# Editing a minibinder against a Sphingomonadales ester cyclase

Our target is an ester cyclase from Sphingomonadales.

Target sequence: MSRNLPMLGRHLAAENDHDLAGTLATLHPDCEFYDHATQQTWTGHAGAEAHYRQHWQAFDVTVERAAGQISFWQGDDVYVAQAVWRGTHIGEFLGIAPSGRQIEQPFTVFVHFRDGLMVAEEFFYDLASLMQQIGGPGIAALDALPFRNAA

Starting binder: NARLRRLKRALKKTSSAIRSIEFMIDFLLDELRRTSSRRDKREIRDAIRDLRKELRALKRRQARLIRAVANA

The predicted pose of the binder on its target:
């Protein structure tokens, strides 16, 4: 068992309870968050707060796991997992007004540890899928691209 | 009243801790199914046992706080 597995569990529990203090307590002061779909980056505990508050206010989101999803440790210090964001679009997200629609967004995350604390998270997911779920821009723009109609 | 508000905050915090530990136990049970090493399985089971002990203590505290709120 990775020595960091209990801290990872504590972090996920606090995150799903939207417990900011509990979530920050599991994070290294030098933590960094990378959303590779939106190209957003957050640094330190202040950045982490901004990251969580953006997602909690927009979606009332929880991180859920499903049967058959893959997870593993690369050594003791990197956790890699498939997961799903579930929630309801109740607040502004990236300039998109709340739609009231349910979201279910698969993602892959890399969680890095240093000194027994989480020092980085990297999120990978299909932003076009999330935009389609909430009625955001991109579907019409994608359909207008030359390669979509060239045949 | 201030006393009632303090008790309700303590109850909310205790209830949140209970949900967090229940989530952690469920998370570790899921990791147990994904782990092939017998040594790692034993370590995960030991961690679950310790969390269940803490959960029982928190549930006793929650019961006391529920009564205190009701009597405030």
């Amino acid at each position: 068992m990775s020595r960091n597995l209990p801290m990872l569990g504590r972090h996920l529990a606090a995150e799903n309870d939207h417990d900011l203090a509990g979530t920050l307590a599991t994070l290294h002061p030098d933590c960094e968050f990378y959303d590779h779909a939106t190209q957003q980056t957050w640094t330190g505990h202040a950045g982490a707060e901004a990251h969580y508050r953006q997602h909690w206010q927009a979606f009332d989101v929880t991180v859920e796991r499903a049967a058959g999803q893959i997870s593993f440790w690369q050594g003791d210090d990197v956790y890699v997992a498939q997961a799903v964001w579930r929630g309801t679009h109740i607040g502004e997200f990236l300039g998109i007004a709340p739609s009231g629609r349910q979201i279910e967004q698969p993602f892959t995350v890399f969680v890095h540890f240093r000194d027994g604390l989480m020092v980085a998270e990297e999120f990978f997911y299909d932003l076009a899928s999330l935009m389609q779920q909430i009625g955001g821009p991109g579907i019409a723009a994608l359909d207008a691209l030359p390669f979509r109609n060239a045949a | 009243n201030a006393r009632l508000r303090r008790l309700k905050r303590a109850l909310k915090k205790t209830s949140s801790a209970i949900r967090s530990i229940e989530f952690m136990i469920d998370f570790l049970l899921d990791e147990l199914r994904r782990t092939s090493s017998r040594r790692d399985k034993r370590e995960i089971r030991d961690a679950i046992r310790d969390l269940r002990k803490e959960l029982r203590a928190l549930k006793r505290r929650q019961a006391r706080l529920i009564r205190a709120v009701a009597n405030a």

Every structure and every change in binding we discuss is a computed prediction, unconfirmed by measurement.

## 1. S20D/F23D/F27M

In the S20D/F23D/F27M variant, predicted binding is weaker than in the starting design. These edits to the binder's first helix remove aromatic rings and add negative charge. Neither design settles into a reliable position on the target, so we have no contacts to explain the drop.

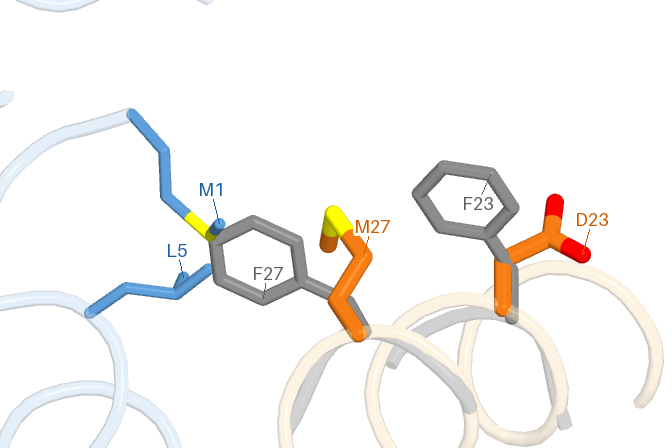
F27M and F23D near target M1 and L5, with the old binder laid onto the new pose; in close-ups, old side chains are gray, new ones orange and target residues blue. Dashes in these pictures mark polar contacts in a single prediction; the text follows the consensus of the predictions, so the two can differ.

## 2. R19G/D30Q/E31K

It would seem that R19G/D30Q/E31K leaves predicted affinity lower. The first helix loses acidic groups and gains a glycine, which generally destabilizes helices. The placement stays uncertain, and we cannot separate the edits.

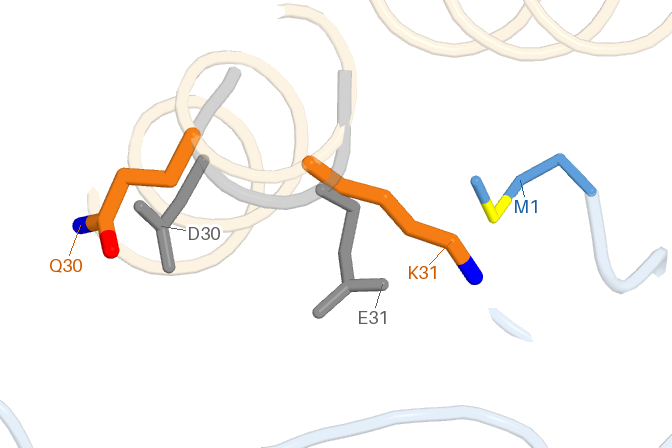
E31K and D30Q near target M1, with the old binder laid onto the new pose.

## 3. S20M/E31I

The S20M/E31I pair reduces computed affinity. Both edits replace polar side chains on the first helix with hydrophobic ones, but that extra greasy surface yields no dependable binding mode.

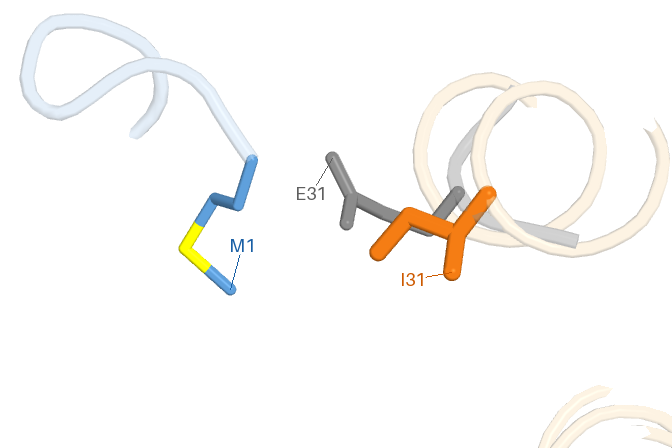
E31I near target M1, with the old binder laid onto the new pose.

## 4. S16V

Binding-wise, the S16V variant is predicted to be about unchanged. Valine trades a hydroxyl on the first helix for a small, branched hydrocarbon. The binder still has no clear place to sit, and we keep the serine.

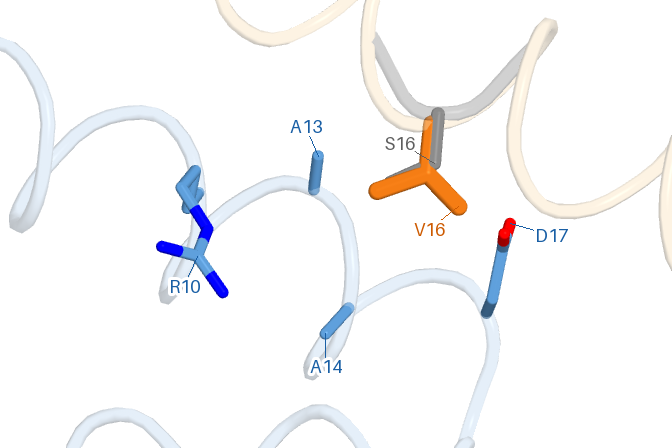
S16V near target R10, A13, A14 and D17, with the old binder laid onto the new pose.

## 5. S20R/D30N/E31R

The predicted consequence of S20R/D30N/E31R is weakened binding. Together, these edits make an already basic binder more positive. That may be unhelpful, though without a trustworthy complex we cannot point to a particular repulsion.

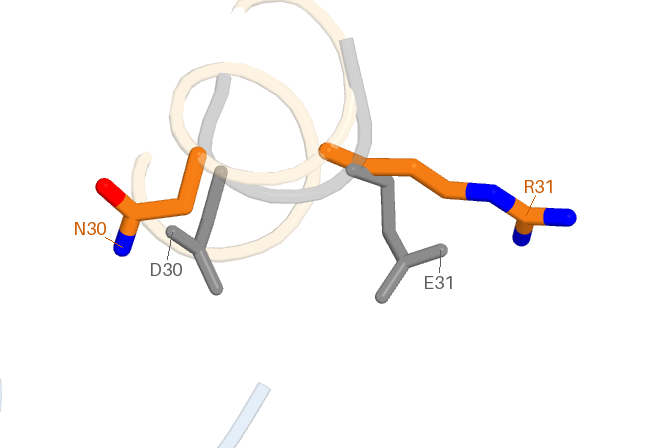
E31R and D30N, with the old binder laid onto the new pose and no target residue near enough to draw.

## 6. R19H/E43L

With R19H/E43L introduced, modelled affinity holds roughly steady. The first helix gives up a positive charge and the second a negative one. The docking remains unresolved, and neither edit is kept.

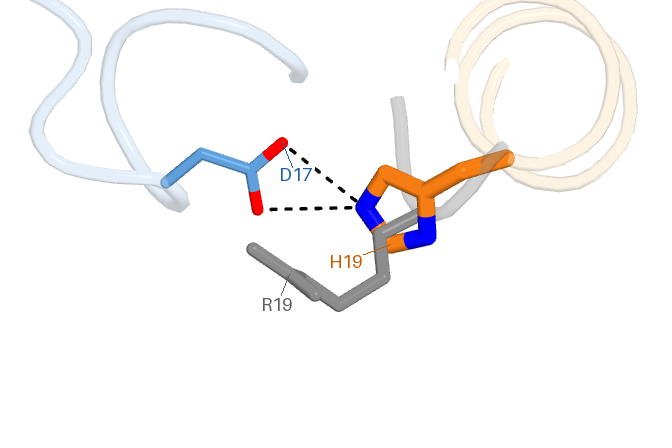
R19H beside target D17.

## 7. E31R

In the E31R variant, the computed bond with the target is weaker than in the best design so far, which is still our starting sequence. Here the charge reversal stands alone, so we can say glutamate is preferred to arginine at binder position 31. No reliable contacts tell us why.

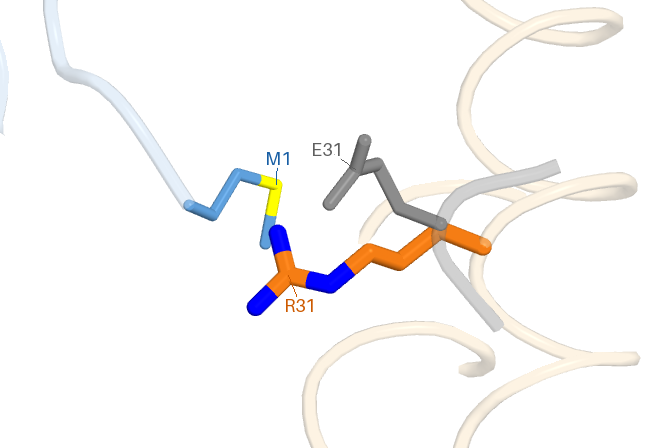
E31R near target M1, with the old binder laid onto the new pose.

## 8. M24Q

It would seem that M24Q leaves predicted affinity much higher. Now we have a well-defined complex, with binder Q24, on the first helix, resting against G9 and R10 of a target helix.

Why might glutamine suit this spot? Glycine leaves room for a neighboring side chain, while arginine makes the surroundings polar. Glutamine has roughly methionine's reach with a polar tip, so it may fit that combination better, although we see packing and no hydrogen bond. We carry M24Q forward.

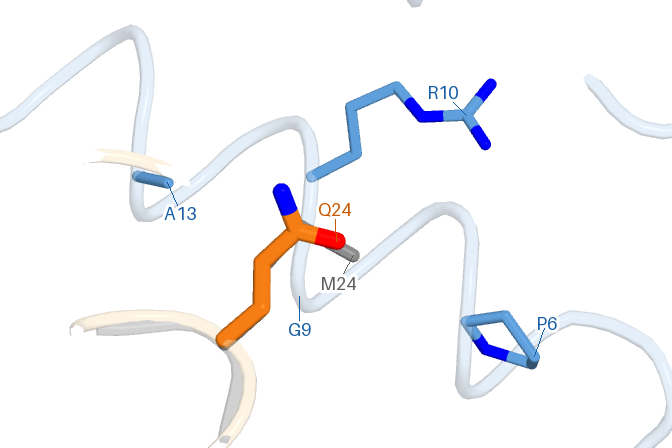
M24Q among target P6, G9, R10 and A13.

## 9. Q24V/E43V/I44F

The Q24V/E43V/I44F combination sharply reduces predicted affinity, and the defined complex disappears. Beforehand, binder Q24 lies against target G9 and R10. On the binder's second helix, E43 touches target M1 and hydrogen-bonds to its backbone, while I44 meets target M1 and L5.

Valine is shorter than glutamine or glutamate and has no side-chain hydrogen bonds to offer, and phenylalanine may crowd its neighbors. Any of these could be responsible.

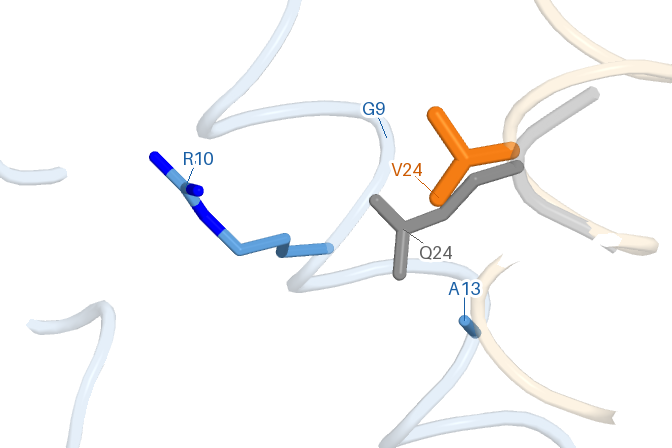
Q24V beside target G9, R10 and A13.

## 10. Q24K/R34M

Binding-wise, the Q24K/R34M variant is predicted to be severely impaired, with no convincing placement left. Lysine puts a positive charge where binder Q24 meets target R10. Methionine removes the hydrogen bond from binder R34 to the backbone of target Q69, in a loop. It also removes a close approach of like charges with target R65, but any relief there is evidently insufficient. We cannot divide the blame between the edits.

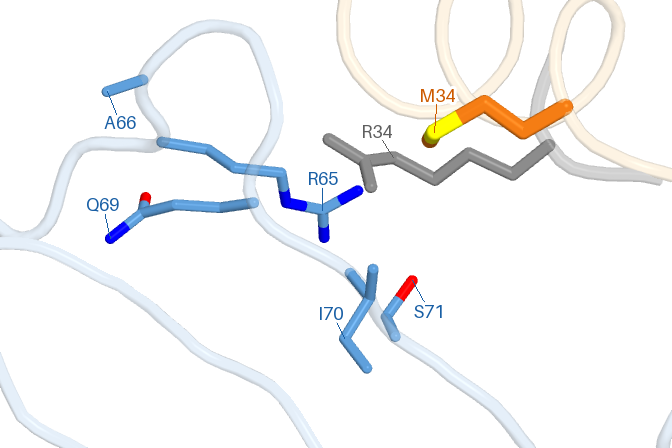
R34M near target R65, A66, Q69, I70 and S71, with the variant laid onto the earlier design's pose.

## 11. F23W/L28F

The expected consequence of F23W/L28F is strengthened binding. Binder F23 lies against target L12, A13 and N16; tryptophan keeps L12 and A13 but lets go of N16. Binder L28 touches target L5, and phenylalanine extends that contact to G9. Larger rings plausibly cover this helix well because its glycine and alanine leave space.

Elsewhere, binder R39 gains a salt bridge with target D76, while binder R19 loses its bridge to target D17 and binder F27 slips off target L5 and G9. We keep both edits and credit them jointly.

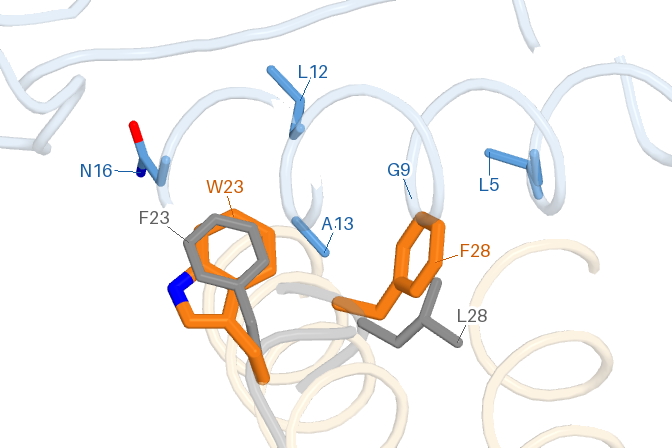
F23W and L28F against target L5, G9, L12, A13 and N16.

## 12. E31D

With E31D introduced, predicted affinity falls steeply, and the binder's position becomes uncertain. In the best design so far, binder E31 forms a salt bridge with target R65, hydrogen-bonds to S71 and Y79 on the target's strands, and leans on Y79. Aspartate keeps the charge but is one methylene shorter and less comfortable in a helix. We can infer that charge alone is not enough here.

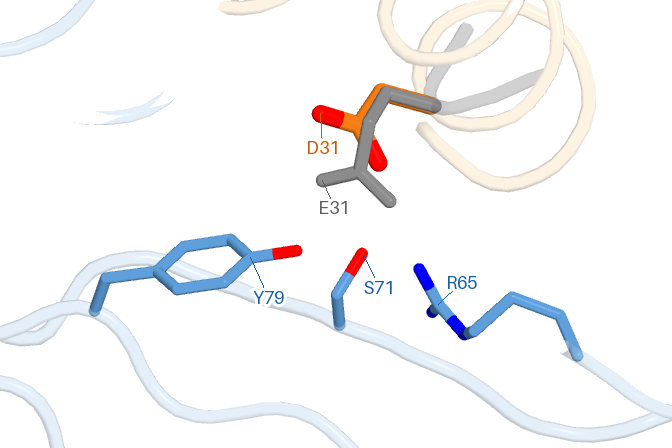
E31D near target R65, S71 and Y79, with the variant laid onto the earlier design's pose.

## 13. S20Q/E31A

In the S20Q/E31A variant, predicted binding is far weaker than in the best design so far. Binder S20 only grazes target A13, whereas glutamine lies along A13, A14 and D17 and hydrogen-bonds to D17 and D19.

Alanine at binder position 31, however, gives up the links to target R65, S71 and Y79, and merely brushes M1 and L5. Nearby, binder R34 loses its hold on target R65 and A66. The losses around position 31 look like the likelier cause, but the edits come together, and neither is kept.

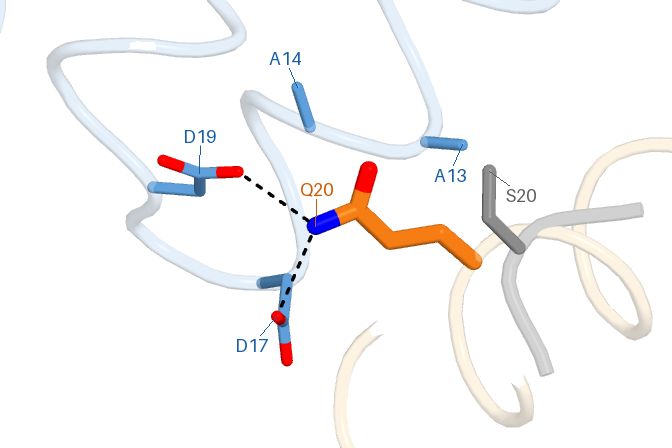
S20Q beside target A13, A14, D17 and D19.

## 14. K13E

It would seem that K13E leaves computed affinity about where it was. Neither lysine nor glutamate at this first-helix position makes lasting contact with the target, which probably explains why the charge reversal is tolerated. Binder R34 picks up contacts with target Q69 and S71, without clear benefit. We stay with lysine.

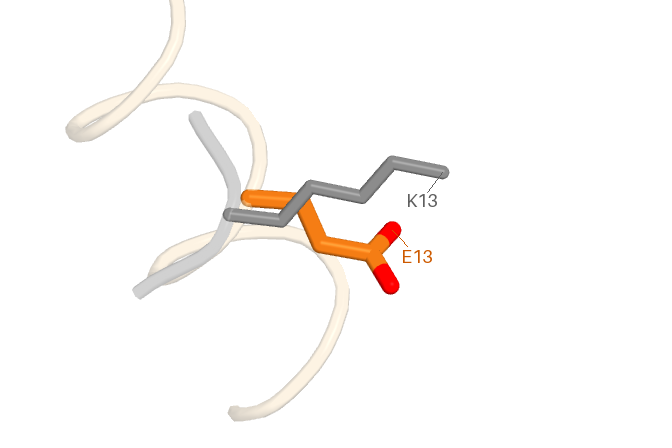
K13E, with no target residue near enough to draw.

## 15. S20Q/I44L/A47L

The S20Q/I44L/A47L combination enhances predicted affinity. Where serine hardly reaches target A13, binder Q20 again spreads across A13, A14 and D17, and hydrogen-bonds to target D19. Alongside it, binder S16 gains a hydrogen bond and binder R19 a salt bridge, both to target D17. On the second helix, I44L shifts contact from target L5 to M1, and A47L from L5 to P6.

So we have polar groups meeting an acidic patch and leucines meeting nonpolar surface, and either could help. Notice that binder E31 loses its contacts with target S71 and Y79, so those particular bonds appear dispensable. All three edits go forward.

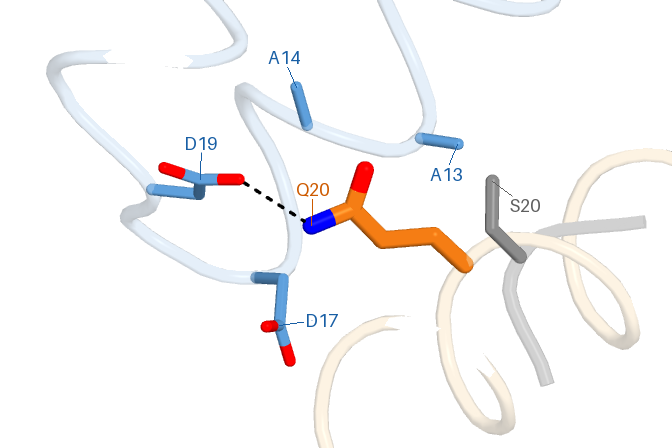
S20Q beside target A13, A14, D17 and D19.

## 16. R19F/L44R/L47F

Binding-wise, the R19F/L44R/L47F variant is predicted to be badly impaired, and it has no reliable pose. Phenylalanine cannot replace the salt bridge from binder R19 to target D17. Arginine brings charge to where binder L44 meets target M1, and a rigid ring may fit target P6 less well than binder L47 does. Each is a plausible cost, but none is tested alone.

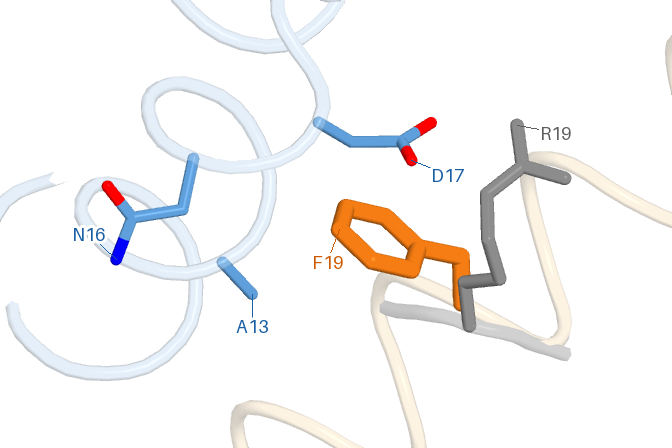
R19F near target A13, N16 and D17, with the variant laid onto the earlier design's pose.

## 17. F27I

The predicted consequence of F27I is greatly weakened binding. In the best design so far, binder F27 nestles among target L5, L8, G9, L12 and R65. Isoleucine retains only L12. It is still hydrophobic, so the likely problem is shape: a short, branched side chain cannot span the surface that the flat ring covers. New contacts elsewhere, such as binder W23 with target N16, do not compensate.

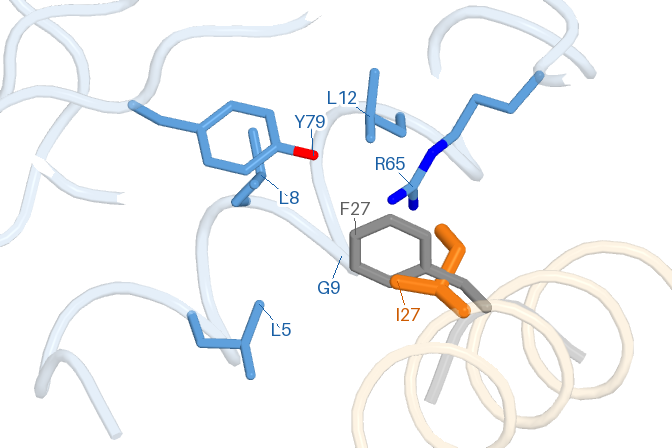
F27I among target L5, L8, G9, L12, R65 and Y79.

## 18. F27K

With F27K introduced, modelled affinity drops sharply, and we lose the defined complex altogether. Lysine would bring a positive charge among the target's leucines and next to its R65, while giving up the ring's broad packing. Taken with isoleucine, this suggests that the site favors a large, flat, nonpolar side chain.

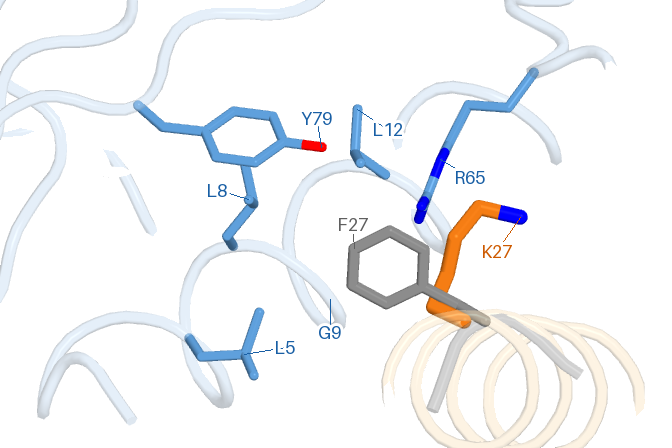
F27K near target L5, L8, G9, L12, R65 and Y79, with the variant laid onto the earlier design's pose.

## What the target asks of a binder

The best design overall is variant 15, which carries S20Q/F23W/M24Q/L28F/I44L/A47L. It has a well-defined modelled interface and is predicted to bind far better than the start.

Final binder: NARLRRLKRALKKTSSAIRQIEWQIDFFLDELRRTSSRRDKRELRDLIRDLRKELRALKRRQARLIRAVANA

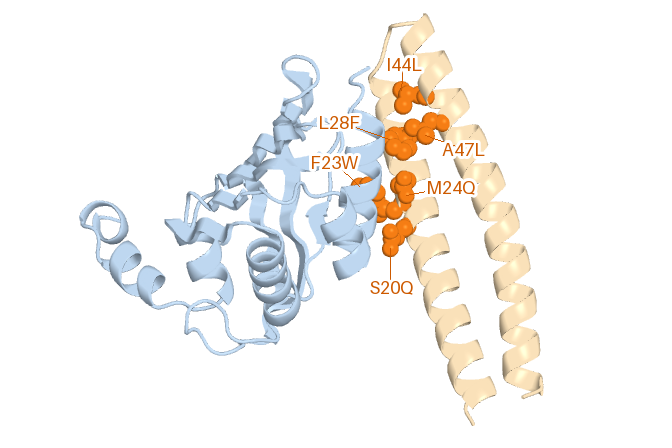
The whole final complex, with the target pale blue, the binder pale orange and side chains that differ from the start as orange spheres.

The predictions favor an aromatic center on the binder's first helix, with W23, F27 and F28 covering the target helix from L5 to A13. The evidence is clearest for phenylalanine at 27. Beside these rings, they favor glutamine at binder position 24, against target G9, R10 and A13.

Around that center, they favor polar side chains. Binder S16, R19 and Q20 meet the target's acidic D17 and D19. Farther along, binder D30 pairs with target R65, and binder R34 hydrogen-bonds to target Q69 and S71. Glutamate remains the choice at binder position 31, although its final contact, with target L5, does not explain that preference.

On the second helix, the favored design sets leucines at 44 and 47 against target M1 and P6, with binder D40 and E43 also meeting M1. Those leucines have support only as part of a combined edit.

What should we avoid? The predictions argue against shrinking or charging binder F27, and against shortening E31 or reversing its charge. More tentatively, since other edits accompany them, they disfavor valine or lysine in place of binder Q24, and removing the arginines at 19 and 34.